User: The target is a DUF934 domain-containing protein from Paracoccaceae.

Target sequence: MNENVIVRDDGFHADDWTGAMFEIDPAAEIDLDAALAAPLVRVAFAAMTDGRGFTIARRLRAAGFTGRLRALGPLVSDQYRHARKTGFDEIEIPPALAARQPEAEWLRAAARSRRDHRSLIHGLDATRK

Starting minibinder sequence: SSEWKWDMYYFFKELVYKYYVEPGRDARYPRRLLRRMKRAMERGDEREYERAFERLKRFLGLA

In silico complex, binder last:
Amino acid sequence: MNENVIVRDDGFHADDWTGAMFEIDPAAEIDLDAALAAPLVRVAFAAMTDGRGFTIARRLRAAGFTGRLRALGPLVSDQYRHARKTGFDEIEIPPALAARQPEAEWLRAAARSRRDHRSLIHGLDATRK
Amino acid sequence: SSEWKWDMYYFFKELVYKYYVEPGRDARYPRRLLRRMKRAMERGDEREYERAFERLKRFLGLA
């Protein structure tokens, strides 16, 4: 049983995937053709501060991958919008992280994609793009 | 490749906005580190990027 939590735009889900899966370690050599053929590709992140998985997601989508693309954390809720933007459909996180950042935090992070950077500025910050 | 360095810049920028800018806290120092990271990427200065990255990571409590 996979006890990890799947995060999507509408919150937390159990991992109910039963099909084939191609797993990618960004530090290893990547068989892109095998990845493109898979119904689900799961890209591992060694840490929230290791951004190589985002490069992989962009490569897959640019190469025409239309399957489900999953980021395997540790990633935090503040990275959700960016993961979606780079091509991930969902983020998989361990139960301990889901306990520390509950569903409401992830839902708020997902909703931030509806605002551009300028609409988040409130009084003290003039930094733009 | 340097593509993922921009992803980390945007991640740190999101954290600075959420925890410093939005609540009205003094953001001058972390924003200076963000500018250093951005300039380092624009110039291809990997050592400067790493220095600013590590300092901002530590400041944000991610280390």

Model: Every structure and effect on binding discussed here is a computed prediction, not a measurement.

User: Is making E14Q and E22Y together in the binder neutral for binding?

Model: No, it's predicted to be detrimental. In the binder's first helix, position 14 trades a salt bridge with target R112 for packing and a hydrogen bond to the backbone of target D78. Loop position 22, previously without a stable contact, meets target H117, and the binder shifts. This step alone can't assign the loss to either substitution, and the pair is dropped.

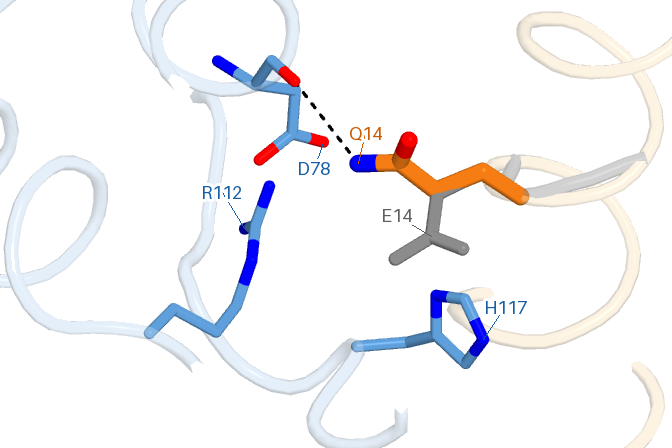
E14Q near target D78, R112 and H117, with the old binder overlaid on the new pose, the old side chain gray, the new orange and target residues blue. Throughout, dashed lines are the polar contacts of just the one model drawn; some don't hold up in repeat predictions, and the text doesn't count them.

User: Would E22Y alone improve on the starting design?

Model: No, it's predicted to be a lateral change, and it isn't kept. The binder shifts, but the tyrosine only grazes target L124 and T127, probably burying too little surface to help.

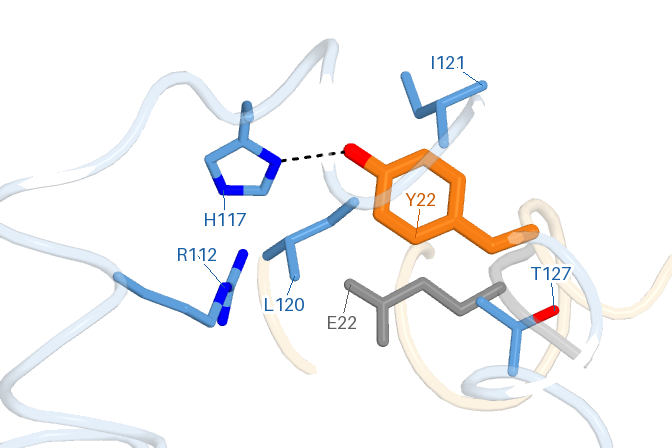
E22Y with target R112, H117, L120, I121 and T127.

User: Can you tell me whether R25P improves or worsens binding?

Model: It worsens predicted binding. Binder R25 sits in a loop with no lasting target contact, yet the variant can't be placed reliably. Proline restricts the backbone, so it may distort the connection between helices.

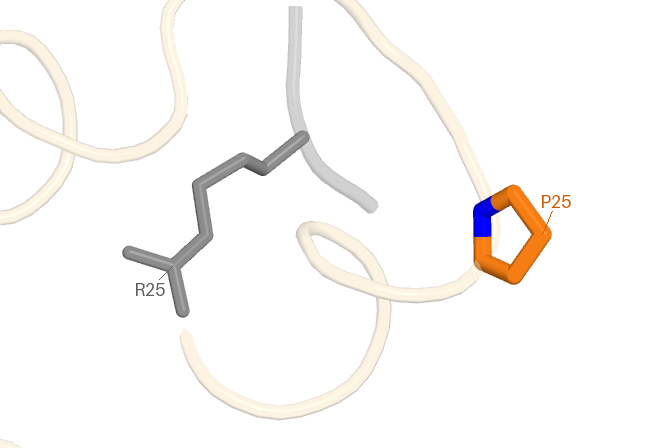
R25P overlaid on the earlier pose, with no target residue near enough to show.

User: What are M8F and F11Y likely to do to binding?

Model: Likely diminish it greatly. In the first helix, binder M8 lies against target T49, D50, G51 and F54, and binder F11 against target M48, V76 and Q79. The variant has no dependable binding position. A rigid ring at 8 or an extra hydroxyl at 11 may fit poorly, but their effects aren't separated.

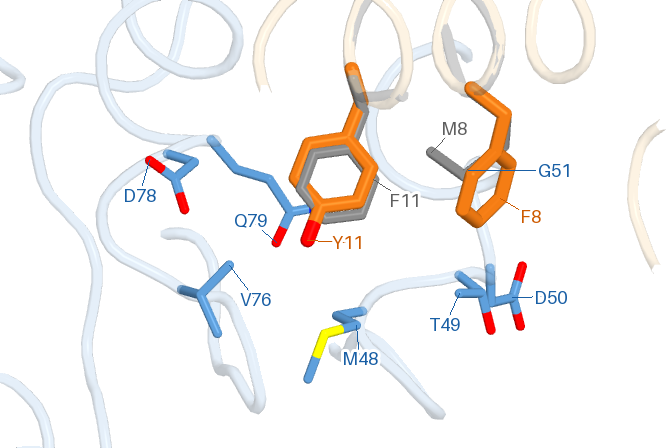
M8F and F11Y overlaid on the earlier pose, near target M48 through G51, V76 and Q79.

User: With K57D, would the binder hold the target more firmly?

Model: No, far less firmly, according to the prediction. K57, in the binder's third helix, rests against target T49, and with aspartate the docking becomes uncertain. The shorter, negative side chain may be unable to replace the packing of lysine's long hydrocarbon stem.

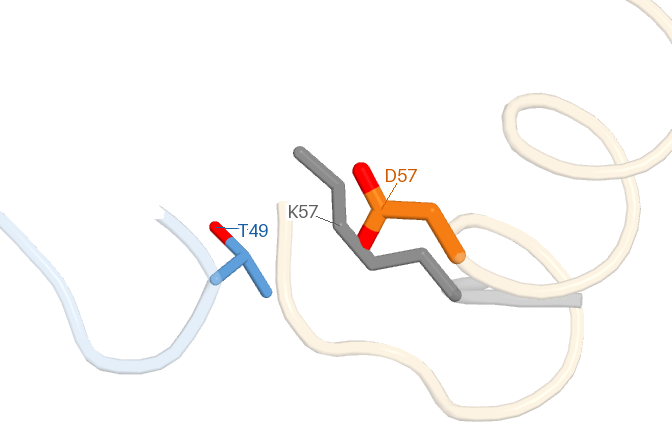
K57D beside target T49.

User: Does V21I leave binding unchanged?

Model: Yes, predicted binding is essentially unchanged. Neither side chain at this first-helix position consistently touches the target, so the extra carbon seems simply tolerated. The starting sequence remains the best design so far.

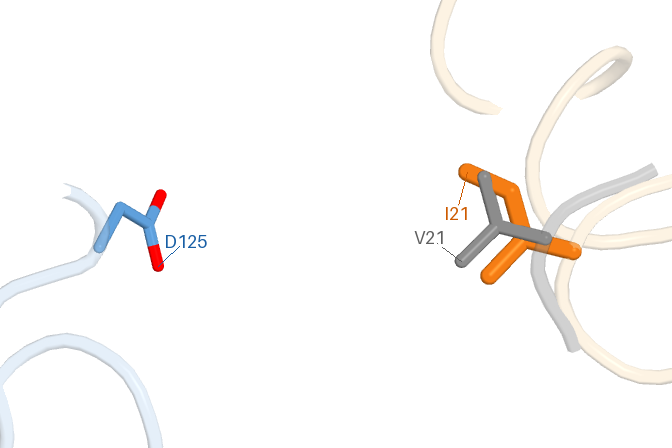
V21I with target D125.

User: Is the combination of Y9I and L15Q neutral for binding?

Model: No, it's predicted to be beneficial, and both first-helix substitutions are carried forward. Binder L15 only rests against target D78, whereas Q15 hydrogen-bonds to it, and an amide is a more natural partner for a carboxylate. Position 9 has no stable target contact before or after.

The binder also repositions: its W4 gains a backbone hydrogen bond with target T55, its Y10 meets target I121, and its F53 takes up contact with target T49 as its F12 lets go. The Q15 bond is a plausible contributor, but neither substitution is tested alone.

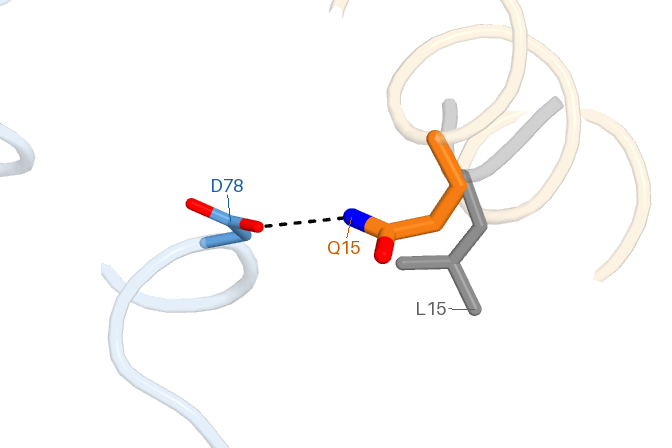
L15Q beside target D78.

User: Would swapping the best design so far for a variant with M8H and F53M be an improvement?

Model: No, a large predicted setback. Binder M8 touches target T49 and G51, and F53, in the binder's third helix, also meets that threonine. The variant finds no convincing placement. A polar ring at 8 and the loss of an aromatic at 53 could each disturb this shared patch.

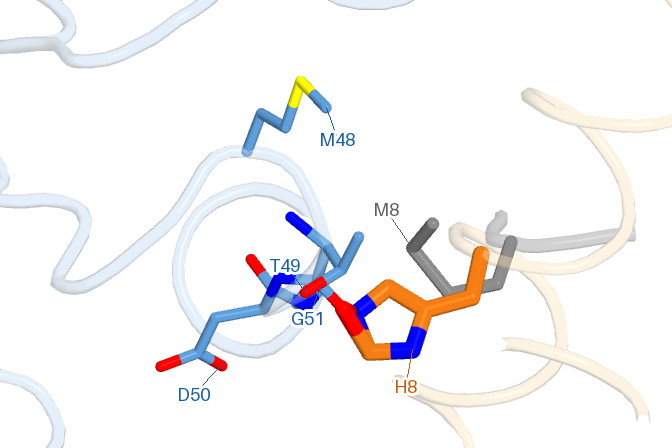
M8H with target M48, T49, D50 and G51.

User: Do Y10R and K13F together improve or worsen binding?

Model: They sharply worsen it in the prediction. Along the first helix, binder Y10 leans on target H82 and I121, and binder K13 on target L124. Afterward, the complex is too uncertain to read contacts from. Arginine may suit the tyrosine's partly hydrophobic site poorly, though the new phenylalanine could also be responsible.

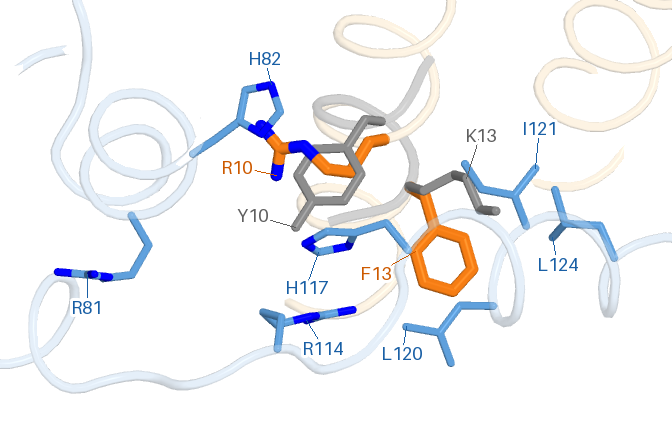
Y10R and K13F near target H82, H117, I121 and L124.

User: What's F11L likely to do to binding?

Model: Likely diminish it. Leucine keeps target M48 and Q79 but no longer reaches V76, suggesting that the site needs the larger ring. Binder W4 also loses its backbone bond with target T55. New contacts from binder M8 to target D50, and a salt bridge from binder K18 to target E105, don't compensate.

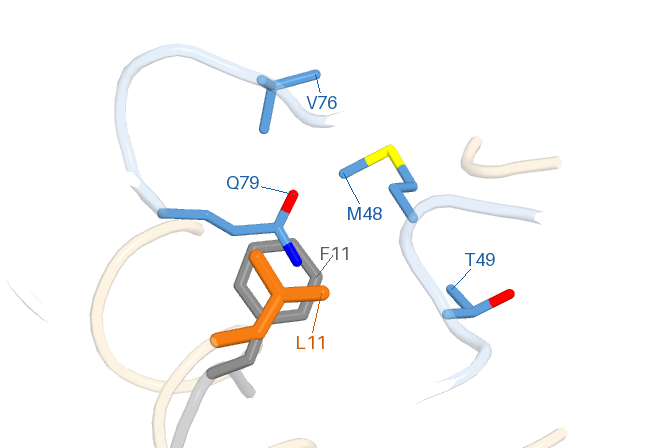
F11L with target M48, T49, V76 and Q79.

User: Would V21Y give the binder a firmer hold?

Model: No, a much weaker one is predicted. Binder V21 has no persistent target contact, yet with tyrosine the binding position is unresolved. The contacts don't explain this. Since isoleucine is tolerated, the much bulkier ring may disrupt the binder's own packing.

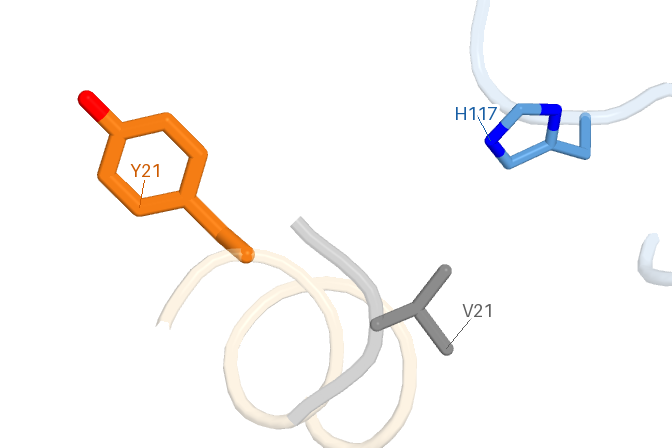
V21Y overlaid on the earlier pose, with target H117.

User: Does Y10V leave binding unchanged?

Model: No, predicted binding goes down. Valine still touches target I121 but exchanges target H82 for H117. A small, branched side chain probably covers this surface less well than tyrosine's broad ring.

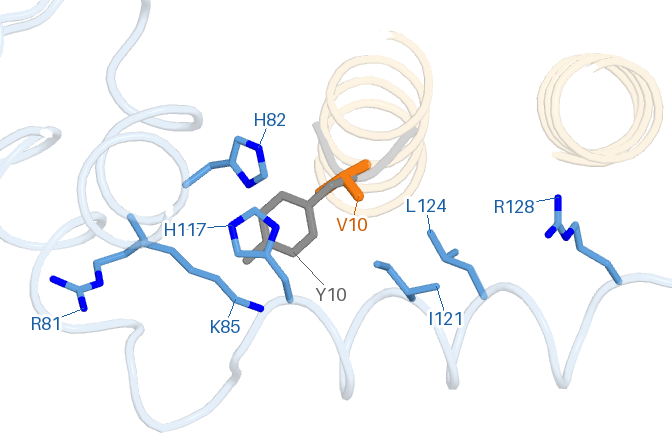
Y10V near target H82, H117 and I121.

User: Is E14Q on its own a neutral change to the best design so far?

Model: No, it's predicted to be beneficial, and it is kept. The salt bridge with target R112 gives way to packing against target D78 and a hydrogen bond to its backbone. Glutamine can donate such a bond, unlike charged glutamate, and it removes a negative charge beside that aspartate. Binder M8 also regains target D50, and binder F12 regains target T49.

The same substitution is part of the losing pair in the first step, with E22Y present and Y9I and L15Q absent, so its value appears to depend on context.

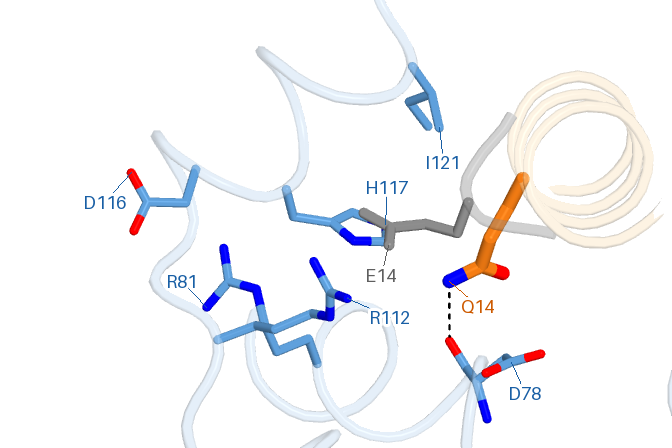
E14Q near target D78, R81 and R112.

User: Would adding W4Q and F12N improve on that design?

Model: No, it's expected to be a major setback. Binder W4 lies against target G51 and R52 and makes the backbone bond with T55, while binder F12 touches target T49. With both first-helix aromatics turned into small amides, no reliable arrangement emerges, perhaps because too much nonpolar surface is gone.

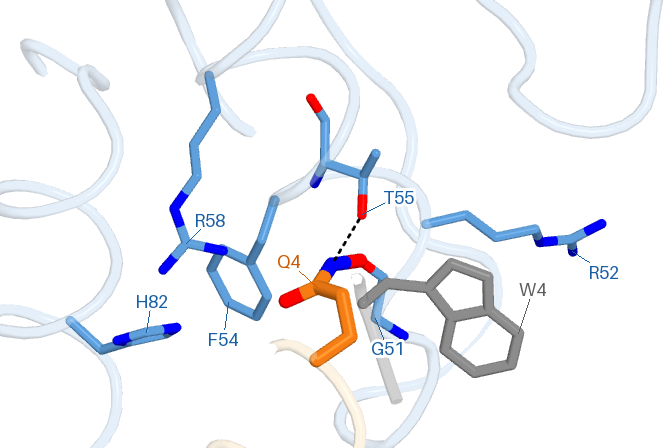
W4Q near target G51, R52, F54 and T55.

User: Can you tell me whether F53I helps or hurts binding?

Model: It hurts predicted binding badly. Isoleucine still touches target T49, but the binder moves. Its W4 loses the bond with target T55, its M8 loses target D50 and G51, and its K18 comes close to the likewise positive target R112. Binder W4 and F11 pick up target D50 and D78, respectively, without making up the difference. The phenylalanine ring may help set the binder's overall seating.

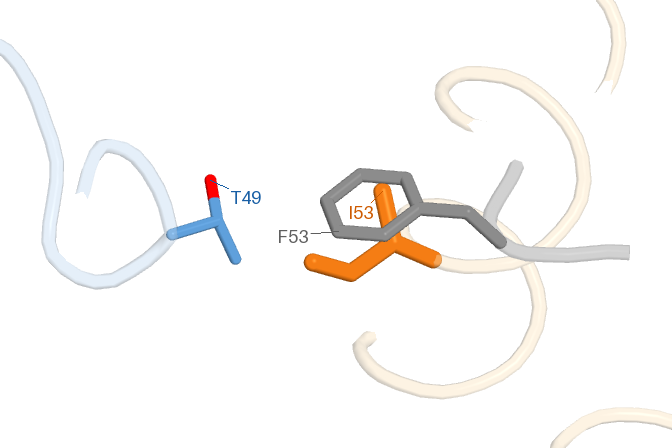
F53I beside target T49.

User: What are W4Y and F53K likely to do?

Model: Likely diminish binding a great deal. Binder Y4 retains tryptophan's contacts with target G51, R52 and T55. Position 53 switches from packing against target T49 to hydrogen-bonding its backbone, and binder K13 gains a salt bridge with target D125. These contacts don't explain so large a loss, though reduced aromatic surface at either position might.

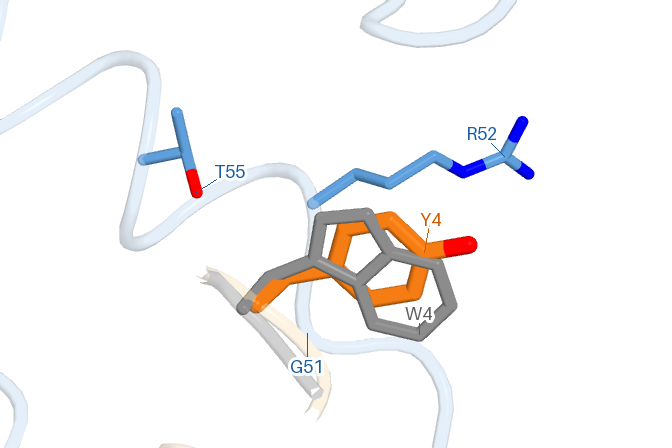
W4Y with target G51, R52 and T55.

User: With W4Y and Q14E, would the binder hold on more firmly?

Model: No, it's predicted to hold far less firmly. Binder Y4 stays against target G51 and R52 but lacks the T55 bond, and binder E14 loses target D78 without finding another stable partner. Q14E undoes an earlier gain, and the size of the drop suggests that the smaller ring at 4 costs something too.

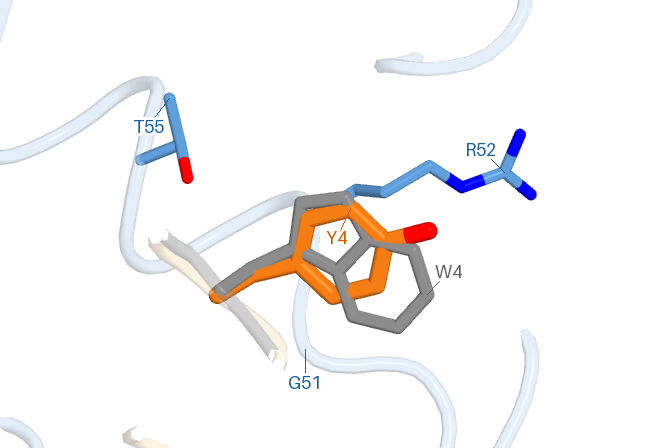
W4Y beside target G51, R52 and T55.

User: Does F12L leave binding unchanged?

Model: Yes, computed binding is about the same, and F12 stays. Leucine gives up the contact with target T49, which suggests that this particular contact contributes little.

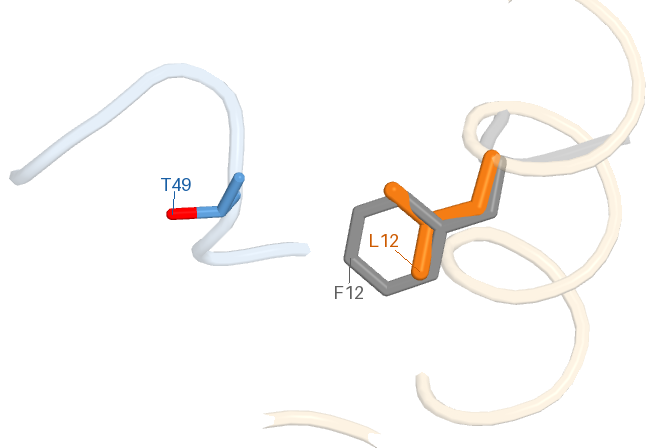
F12L with target T49.

User: Is M41I neutral as far as binding goes?

Model: No, it's predicted to be strongly detrimental. Neither residue at this second-helix position keeps contact with the target, and the one new contact, binder Q14 against target L120, doesn't account for the loss. Branched isoleucine may alter how the binder's helices fit together.

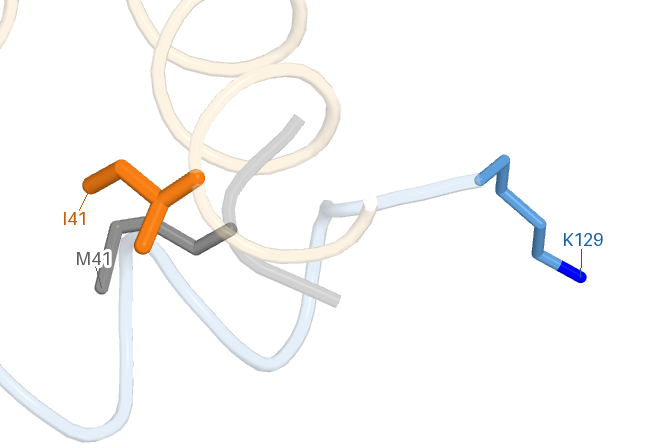
M41I with target K129.

User: Which design is best overall, and what does this target want from a binder?

Model: The best carries Y9I, E14Q and L15Q. Its predicted binding is far better than the starting design's, and its interface is modelled with confidence.

Final sequence: SSEWKWDMIYFFKQQVYKYYVEPGRDARYPRRLLRRMKRAMERGDEREYERAFERLKRFLGLA

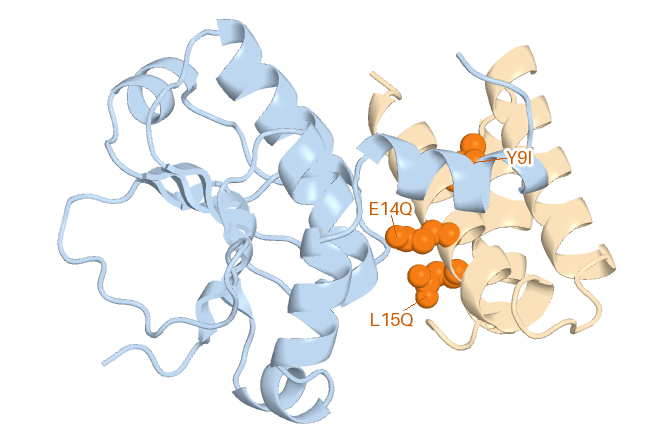
The final complex, with the target pale blue, the binder pale orange and the side chains changed by Y9I, E14Q and L15Q as orange spheres.

The predictions favor an interface carried by the binder's first helix, with large aromatics at 4, 10 and 11: tryptophan against target G51 and R52, tyrosine against target H82 and I121, and phenylalanine reaching target V76. Flexible binder M8 covers target T49 through G51 and F54, while binder F53 and K57 meet target T49 from the third helix.

Around target D78, they favor neutral hydrogen-bond donors at binder 14 and 15, though Q15 is only assessed alongside I9. Salt bridges join binder E3 and D7 to target R58, binder K18 to target D78, and binder K38 to target D125, but no step changes those residues.

They disfavor shrinking the key aromatics, aspartate at binder 57, and both pairs that replace binder M8. F12L and V21I are tolerated, but R25P, V21Y and M41I all lower predicted binding, so a position with no target contact isn't necessarily free to change.